# Nanobody design against a FeoA-like domain from Erysipelotrichaceae

The target was a ferrous iron transporter FeoA-like domain-containing protein from Erysipelotrichaceae, and the binder was a 125-residue nanobody (VHH).

Target sequence: MPLTLADVGKAYTIVRITGKDEVRTHLRNLGFVENGIVSIVSSINGNLIVEVKDCRMAMNESLARRIMV

Starting nanobody: QVQLVESGGGSVQAGGSLRLSCAASGNTSKIFTMGWFRQGPGKEREGVASILRANGYTYYTDSVKGRFTISQDNAKNTIYLQMNSLKPEDTAMYFCAGSRLIVLSADLEEDYDYWGRGTQVTVSS

Predicted complex (target, then binder):
């Protein structure tokens, strides 16, 4: 399922990043990789704060939909 | 303590160019994203462009893609906004902002912690 449908505060295993473009490569370089762990710290009004490898990042829903868990 | 100071605003005719600068001072080691926002007359503030300090990756709002370029000089703790092919609708107060988060878009205003006082850009037809 897309990360946008995931529950806040739960850890999920990343299955894949959708698309085959520069944005996918960029996300992978930030730590969003297959079998990596991601959690949602907060999700308010389309603003997601997510955590990967103890690093918190802010993203919109468009980008978060590309992360499949 | 962090301070952000914008410069380079002014008046220009449509089709012209301006270059904005934003110098950051103080304890900037926890700033991971810097960006430009703008607020036009009677409008809400909107994101324009942002840059990740660590790797230089950039984000743009659709209305400025191909016309505006954000860049950085980390040795000077400064970011720039090169604005080309300016239009009257680009008329706004332009604000520099900094975030303690890695912000993966140009449009998440609520995730920015530090703000400059702004510089006015006016584009006449």
């Amino acid at each position: 399922m897309p990360l946008t449908l995931a529950d806040v505060g739960k850890a999920y295993t990343i299955v894949r990043i959708t698309g085959k473009d520069e944005v996918r490569t960029h996300l992978r370089n930030l730590g969003f990789v297959e079998n990596g762990i991601v959690s949602i710290v907060s999700s308010i009004n389309g603003n997601l704060i997510v955590e990967v490898k103890d690093c918190r990042m802010a993203m919109n829903e468009s980008l978060a939909r590309r992360i499949m868990v | 303590q962090v301070q952000l100071v914008e410069s380079g605003g002014g008046s220009v005719q449509a089709g012209g160019s301006l270059r904005l600068s934003c110098a950051a001072s103080g304890n900037t080691s926890k700033i991971f994203t810097m960006g430009w926002f703008r607020q036009g007359p009677g409008k809400e503030r909107e994101g324009v462009a942002s840059i990740l300090r660590a790797n230089g990756y950039t984000y743009y709002t659709d209305s400025v893609k191909g016309r505006f370029t954000i860049s950085q000089d980390n040795a000077k703790n400064t970011i720039y906004l090169q604005m080309n092919s300016l239009k009257p609708e680009d008329t706004a107060m332009y604000f520099c902002a900094g975030s303690r988060l890695i912000v993966l878009s140009a449009d998440l205003e609520e995730d920015y912690d530090y703000w400059g006082r702004g510089t006015q850009v006016t584009v006449s037809s």

The site on the target comprised helical residues (E22, V23, H26, L27, L30, L63), strand residues (I44, N47, I49, C55 through M59) and the loop residues F32 and N60. The nanobody approached it with CDR2 and CDR3. Numbering is sequential along each chain and follows no antibody scheme, and all substitutions were in the binder. All structures were computational predictions, and all outcomes were calculated from their interfaces rather than measured.

## Design 1: Y57S/L104F/D111Y

On this prediction, Y57S/L104F/D111Y would make binding far weaker than in the starting nanobody. Originally, binder Y57 lay against target H26, and D111 hydrogen-bonded to target N47. Binder L104 sat among target L30, F32, M57, M59 and L63, with a backbone hydrogen bond to A58. The variant could not be placed reliably, so the loss could not be traced to any one substitution.

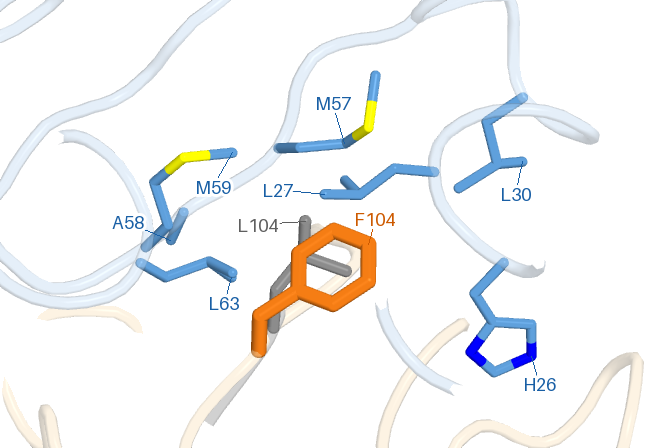
L104F near target L30, M57, M59 and L63, with the old side chain gray, the new one orange and target residues blue. Each close-up shows one of several predicted models, with close polar atoms joined by dashes; the discussion ignores those that don't recur across predictions.

## Design 2: L104D/D111Q

Carrying L104D/D111Q, the binder formed a much weaker predicted interaction than the starting nanobody, and its position on the target was uncertain. Aspartate brought a charge to a position surrounded by nonpolar target side chains, which is usually costly, although the change at binder D111 may also have contributed.

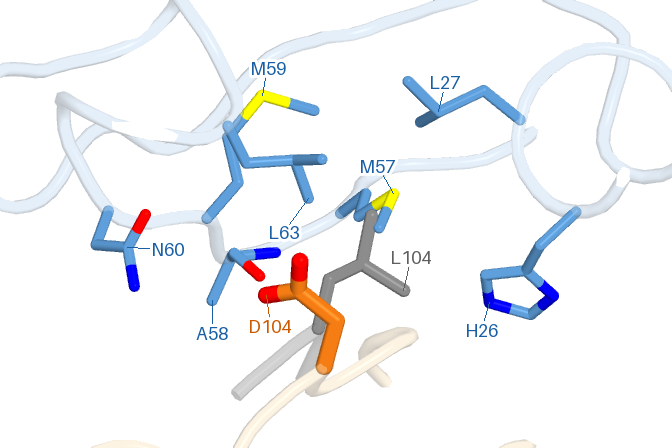
L104D beside target L27, M57, M59 and L63.

## Design 3: I102T/S105K

The I102T/S105K variant was predicted to bind far less strongly than the starting nanobody. In CDR3, I102 had rested on target M57 and hydrogen-bonded to A58 backbone to backbone, while S105 only grazed target N60. Threonine offers methionine less nonpolar surface, but no dependable complex emerged to support that explanation.

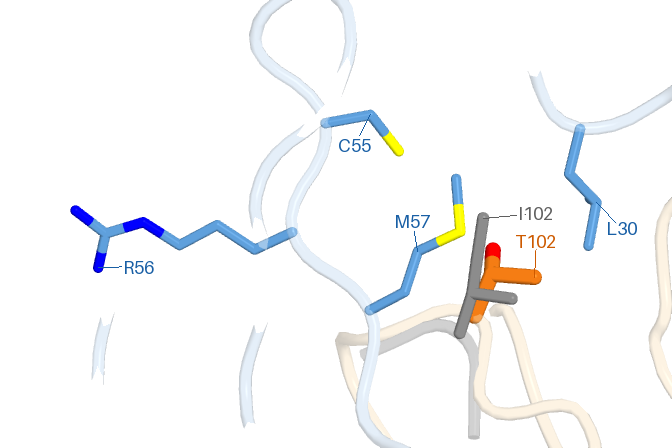
I102T near target R56 and M57, with the variant laid onto the earlier design's pose.

## Design 4: Y57F

Y57F in CDR2 disfavored predicted binding relative to the starting nanobody. The substitution removed only a hydroxyl group, and the ring lay against target H26 both before and after. The contacts did not explain the decline.

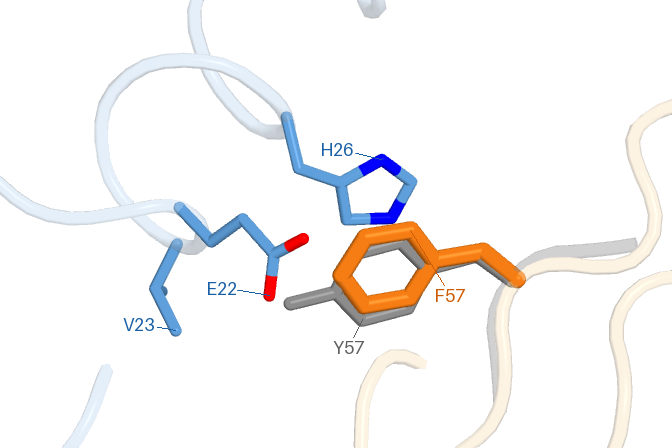
Y57F alongside target E22, V23 and H26.

## Design 5: Y57N/L104I/D107F

By the calculation, Y57N/L104I/D107F would weaken binding greatly compared with the start. The substitutions removed the ring beside target H26, reshaped the side chain in the hydrophobic patch and replaced binder D107, which had brushed target N60. No trustworthy binding arrangement was found, leaving their separate effects unknown.

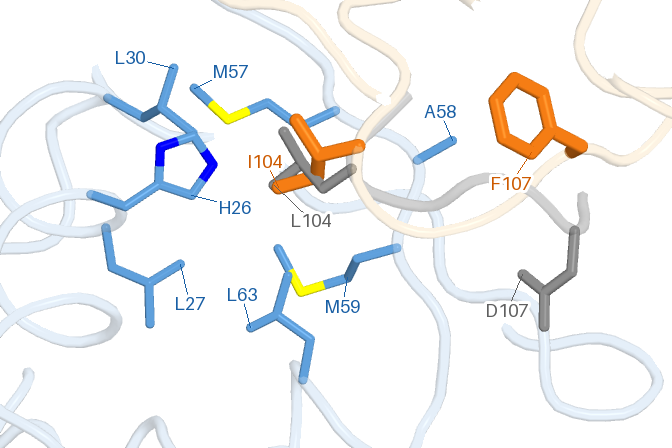
L104I and D107F, with target L30, M57, M59 and L63.

## Design 6: L101N/S105Y

With L101N/S105Y, the modelled interaction was much weaker than that of the starting nanobody. Binder L101 had only skimmed target I49, R56 and A58, and S105 had little contact with N60. The variant had no reliable placement, so even lightly engaged CDR3 positions could not be assumed free to change.

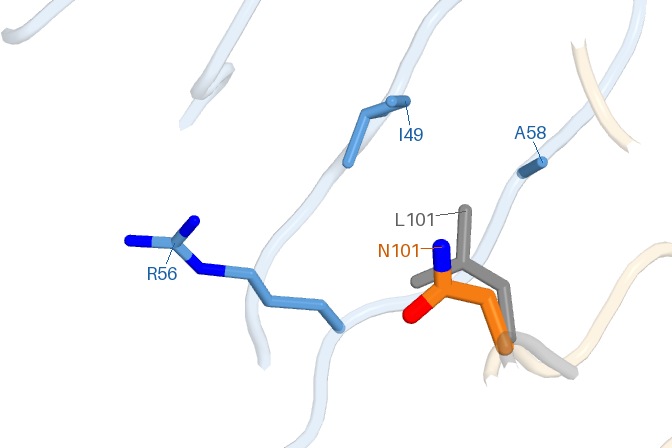
L101N near target I49, R56 and A58, with the variant superimposed on the earlier design's pose.

## Design 7: L104V/L108T

The L104V/L108T variant was expected to bind far less strongly than the starting nanobody. Binder L104 had occupied the hydrophobic patch, and L108 had covered target N47, A58, M59 and N60. Shortening both plausibly removed too much nonpolar surface, though the complex was too uncertain to show this.

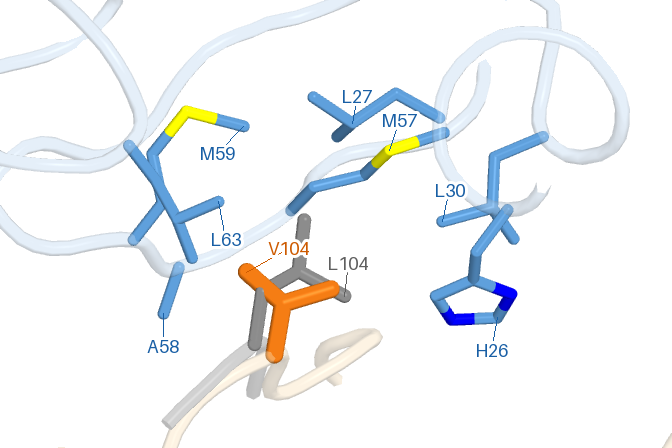
L104V among target L30, M57, M59 and L63.

## Design 8: D111V

D111V in CDR3 favored predicted binding relative to the starting nanobody. Aspartate had hydrogen-bonded to target N47 and touched A58, whereas valine kept only the A58 contact. A small nonpolar group beside alanine, with no charge to strip of water, was probably worth more than the hydrogen bond. This became the best design so far, and V111 was carried forward.

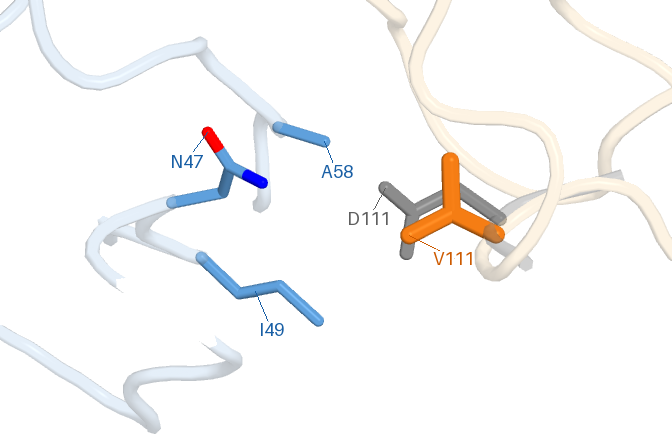
D111V next to target N47, I49 and A58.

## Design 9: L52D/L104I

On this prediction, L52D/L104I would make binding weaker than in the best design so far. Binder position 52 lost its faint contact with target H26. I104 kept the backbone bond to target A58 and still met L30, M59 and L63, but no longer M57, perhaps because isoleucine branches closer to the backbone. New contacts from binder Y57 to target L30 and from S105 to N60 did not compensate.

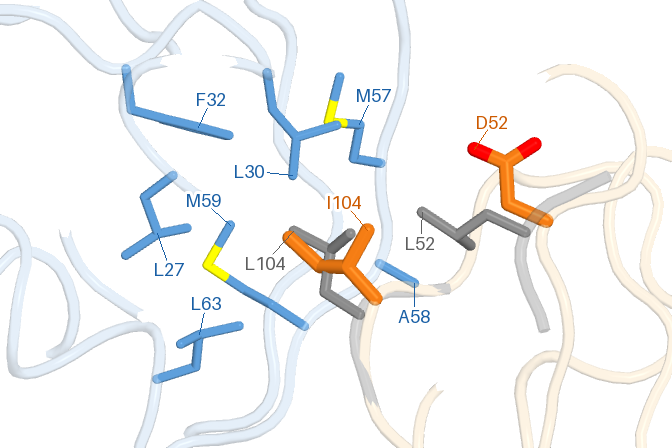
L104I and L52D, with target L30, M57, M59 and L63.

## Design 10: Y57R/L104V

Carrying Y57R/L104V, the binder formed a far weaker computed interaction than the best design so far. R57 still lay against target H26. V104, like isoleucine, kept its backbone bond but fell short of target M57, and binder L108 lost touch with target N60. Poorer filling of the patch was a likely factor, though arginine's share was unknown.

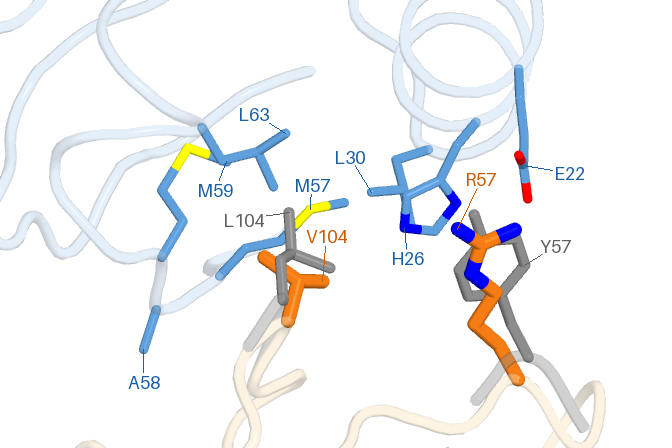
L104V and Y57R, with target H26, L30, M57 and M59.

## Design 11: Y59Q/I102F/L108T

The Y59Q/I102F/L108T variant was predicted to bind much less strongly than the best design so far. Binder Y59 in CDR2 had been hydrogen-bonding to target H26, but glutamine made no lasting contact. T108 retained target N47 and N60 while losing A58 and M59, and F102 kept isoleucine's partners. The losses apparently outweighed a new hydrogen bond from binder S105 to the target backbone at N60.

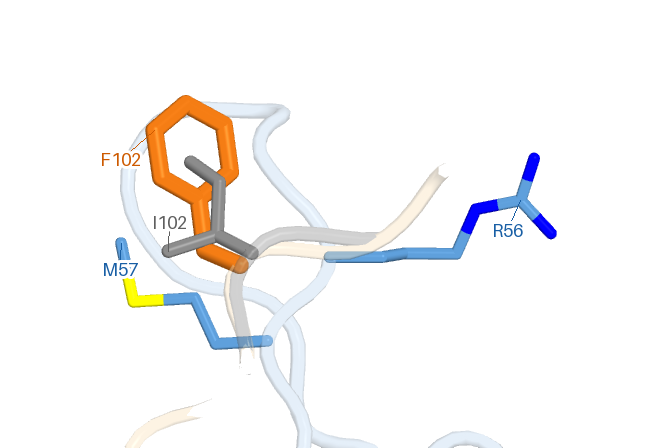
I102F beside target R56 and M57.

## Design 12: L101W/I102L/E110M

Together, L101W/I102L/E110M disfavored modelled binding relative to the best design so far. W101 added target R56 to its I49 contact, and L102 gained a backbone bond to R56. However, binder E110 had hydrogen-bonded to target N47, and methionine merely brushed I44 and N47. Losing that polar partner may have cost more than the additions returned.

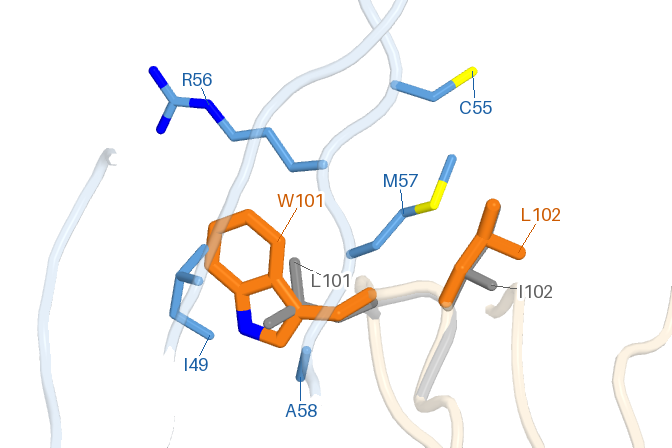
I102L and L101W, with target I49, R56, M57 and A58.

## Design 13: A54F/N55D

According to the prediction, A54F/N55D would make binding stronger than in the best design so far. Binder A54 had no persistent contact, but phenylalanine reached target L30. N55 had scarcely met target H26, whereas aspartate hydrogen-bonded to it, and binder Y59 gave up its own bond to that histidine. A ring suits leucine and a carboxylate suits histidine, so either could have helped. Both were carried forward with V111.

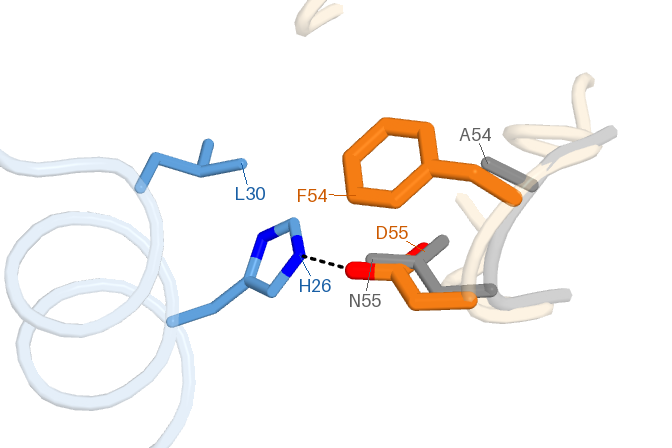
N55D and A54F, with target H26 and L30.

## Design 14: Y57N/S105L

With Y57N/S105L, the predicted interaction was weaker than that of the best design so far. N57 still touched target H26, but the hydrogen bond to H26 passed from binder D55 back to Y59. L105 reached target M59 and E110 reached I44, while binder L108 lost A58 and M59. The new leucine may have displaced L108 rather than adding to it.

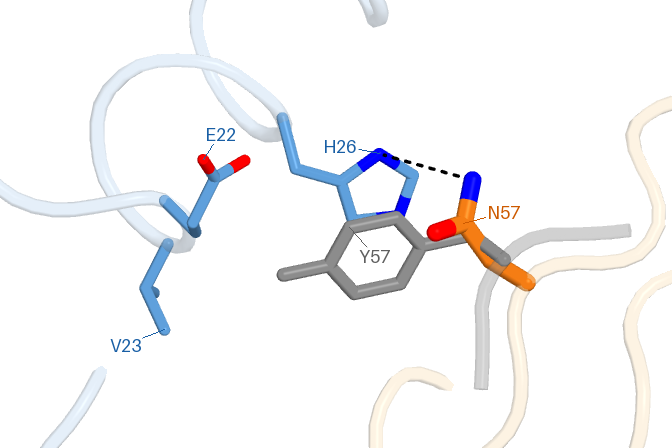
Y57N near target E22, V23 and H26.

## Design 15: Y57F/L101M/L108I

The Y57F/L101M/L108I variant was computed to bind about as strongly as the best design so far. F57 extended from target H26 to E22 and V23, and M101 from target I49 to R56, M57 and A58. I108 kept leucine's partners, while binder S105 leaned on target N60 and D107 hydrogen-bonded to it. The contacts did not explain why this broader interface brought no gain, and the substitutions were not retained.

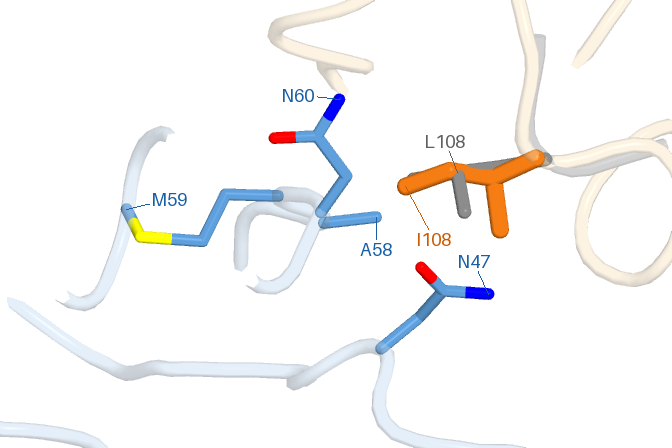
L108I against target N47, A58, M59 and N60.

## Design 16: Y57F/L101M/S105G

Y57F/L101M/S105G favored predicted binding relative to the best design so far. F57 and M101 broadened their contacts as in design 15, and G105 lightly touched target N60 and L63. Binder L104 gained a backbone bond to target N60, D107 also hydrogen-bonded to N60, and Y59 took over the L63 contact from L104.

Glycine's flexibility may have let CDR3 settle against the target, but design 15 also differed at position 108, so S105G was not isolated. All three substitutions were carried forward, including Y57F, which had fared worse alone in the starting nanobody.

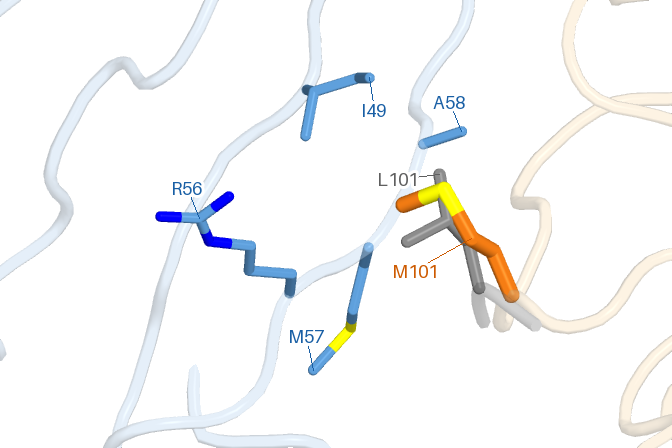
L101M along target I49, R56, M57 and A58.

## Design 17: I102Y/L104V

On this prediction, I102Y/L104V would make binding far weaker than in the best design so far. Y102 added target C55 to its contacts. V104 kept both backbone bonds but lost target L30, F32 and M57, retaining only M59. Binder Y59 regained its bond to target H26, and D107 sat less closely against N60. Backbone pairing seemed unable to make up for an underfilled patch.

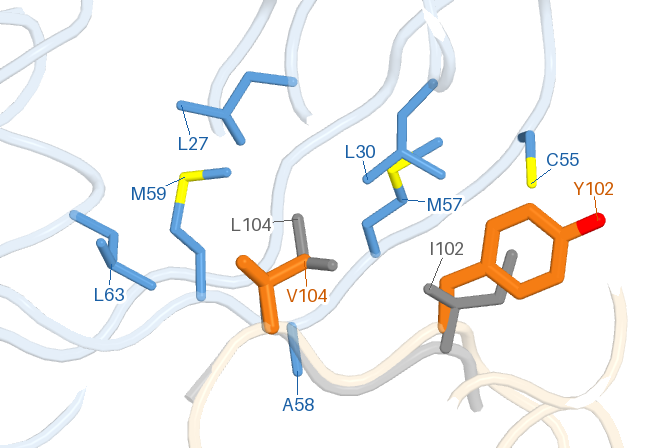
L104V and I102Y, with target L30, C55, M57 and M59.

## Design 18: F54M/L104F/D107E

Carrying F54M/L104F/D107E, the binder formed a much weaker modelled interaction than the best design so far. M54 lost the contact with target L30, and E107 still hydrogen-bonded to target N60 but no longer nestled against it. F104 kept leucine's contacts and added target H26 and L27. The ring may have crowded the patch, or the other losses may have dominated.

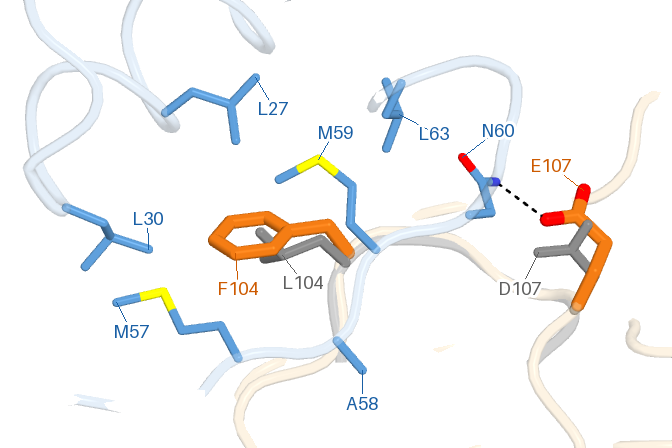
L104F and D107E, with target L27, L30, M57, M59 and N60.

## Resulting nanobody

Design 16 was the best overall, carrying A54F/N55D/Y57F/L101M/S105G/D111V. It was predicted to bind far more strongly than the starting nanobody, and its interface was modelled with confidence.

Final sequence: QVQLVESGGGSVQAGGSLRLSCAASGNTSKIFTMGWFRQGPGKEREGVASILRFDGFTYYTDSVKGRFTISQDNAKNTIYLQMNSLKPEDTAMYFCAGSRMIVLGADLEEVYDYWGRGTQVTVSS

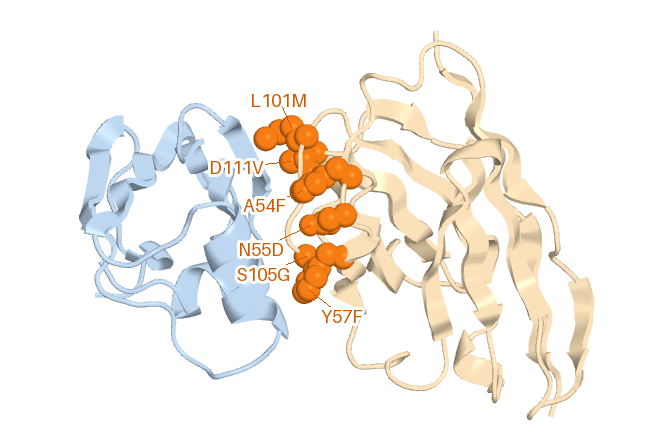
The whole final complex, with the target pale blue, the binder pale orange and side chains that differ from the start as orange spheres.

## What the target wants from a binder

The predictions favored a CDR3 that paired with the target backbone, through binder I102 and L104 to A58 and through L104 to N60. Leucine at 104 filled the patch formed by target L30, F32, M57 and M59. Every design that replaced it fared worse, although each carried other substitutions too, suggesting that its size and shape both mattered.

Around this core, the predictions favored nonpolar binder side chains: M101 along the target strands, I102 against M57, V103 and V111 against A58, and leucine or possibly isoleucine at 108. D111V was the only gain tied to a single substitution. Binder D107 and E110 supplied hydrogen bonds to target N60 and N47, and glycine at 105 accompanied closer backbone pairing. In CDR2, the favored combination placed F54 against target L30, D55 at H26, F57 across E22, V23 and H26, and Y59 against L63.

Judging from combined substitutions, the predictions argued against charged, beta-branched or aromatic residues at binder position 104, threonine at 108, bulky side chains at 105 and loss of the ring at 57. Added contacts alone did not reliably improve predicted binding.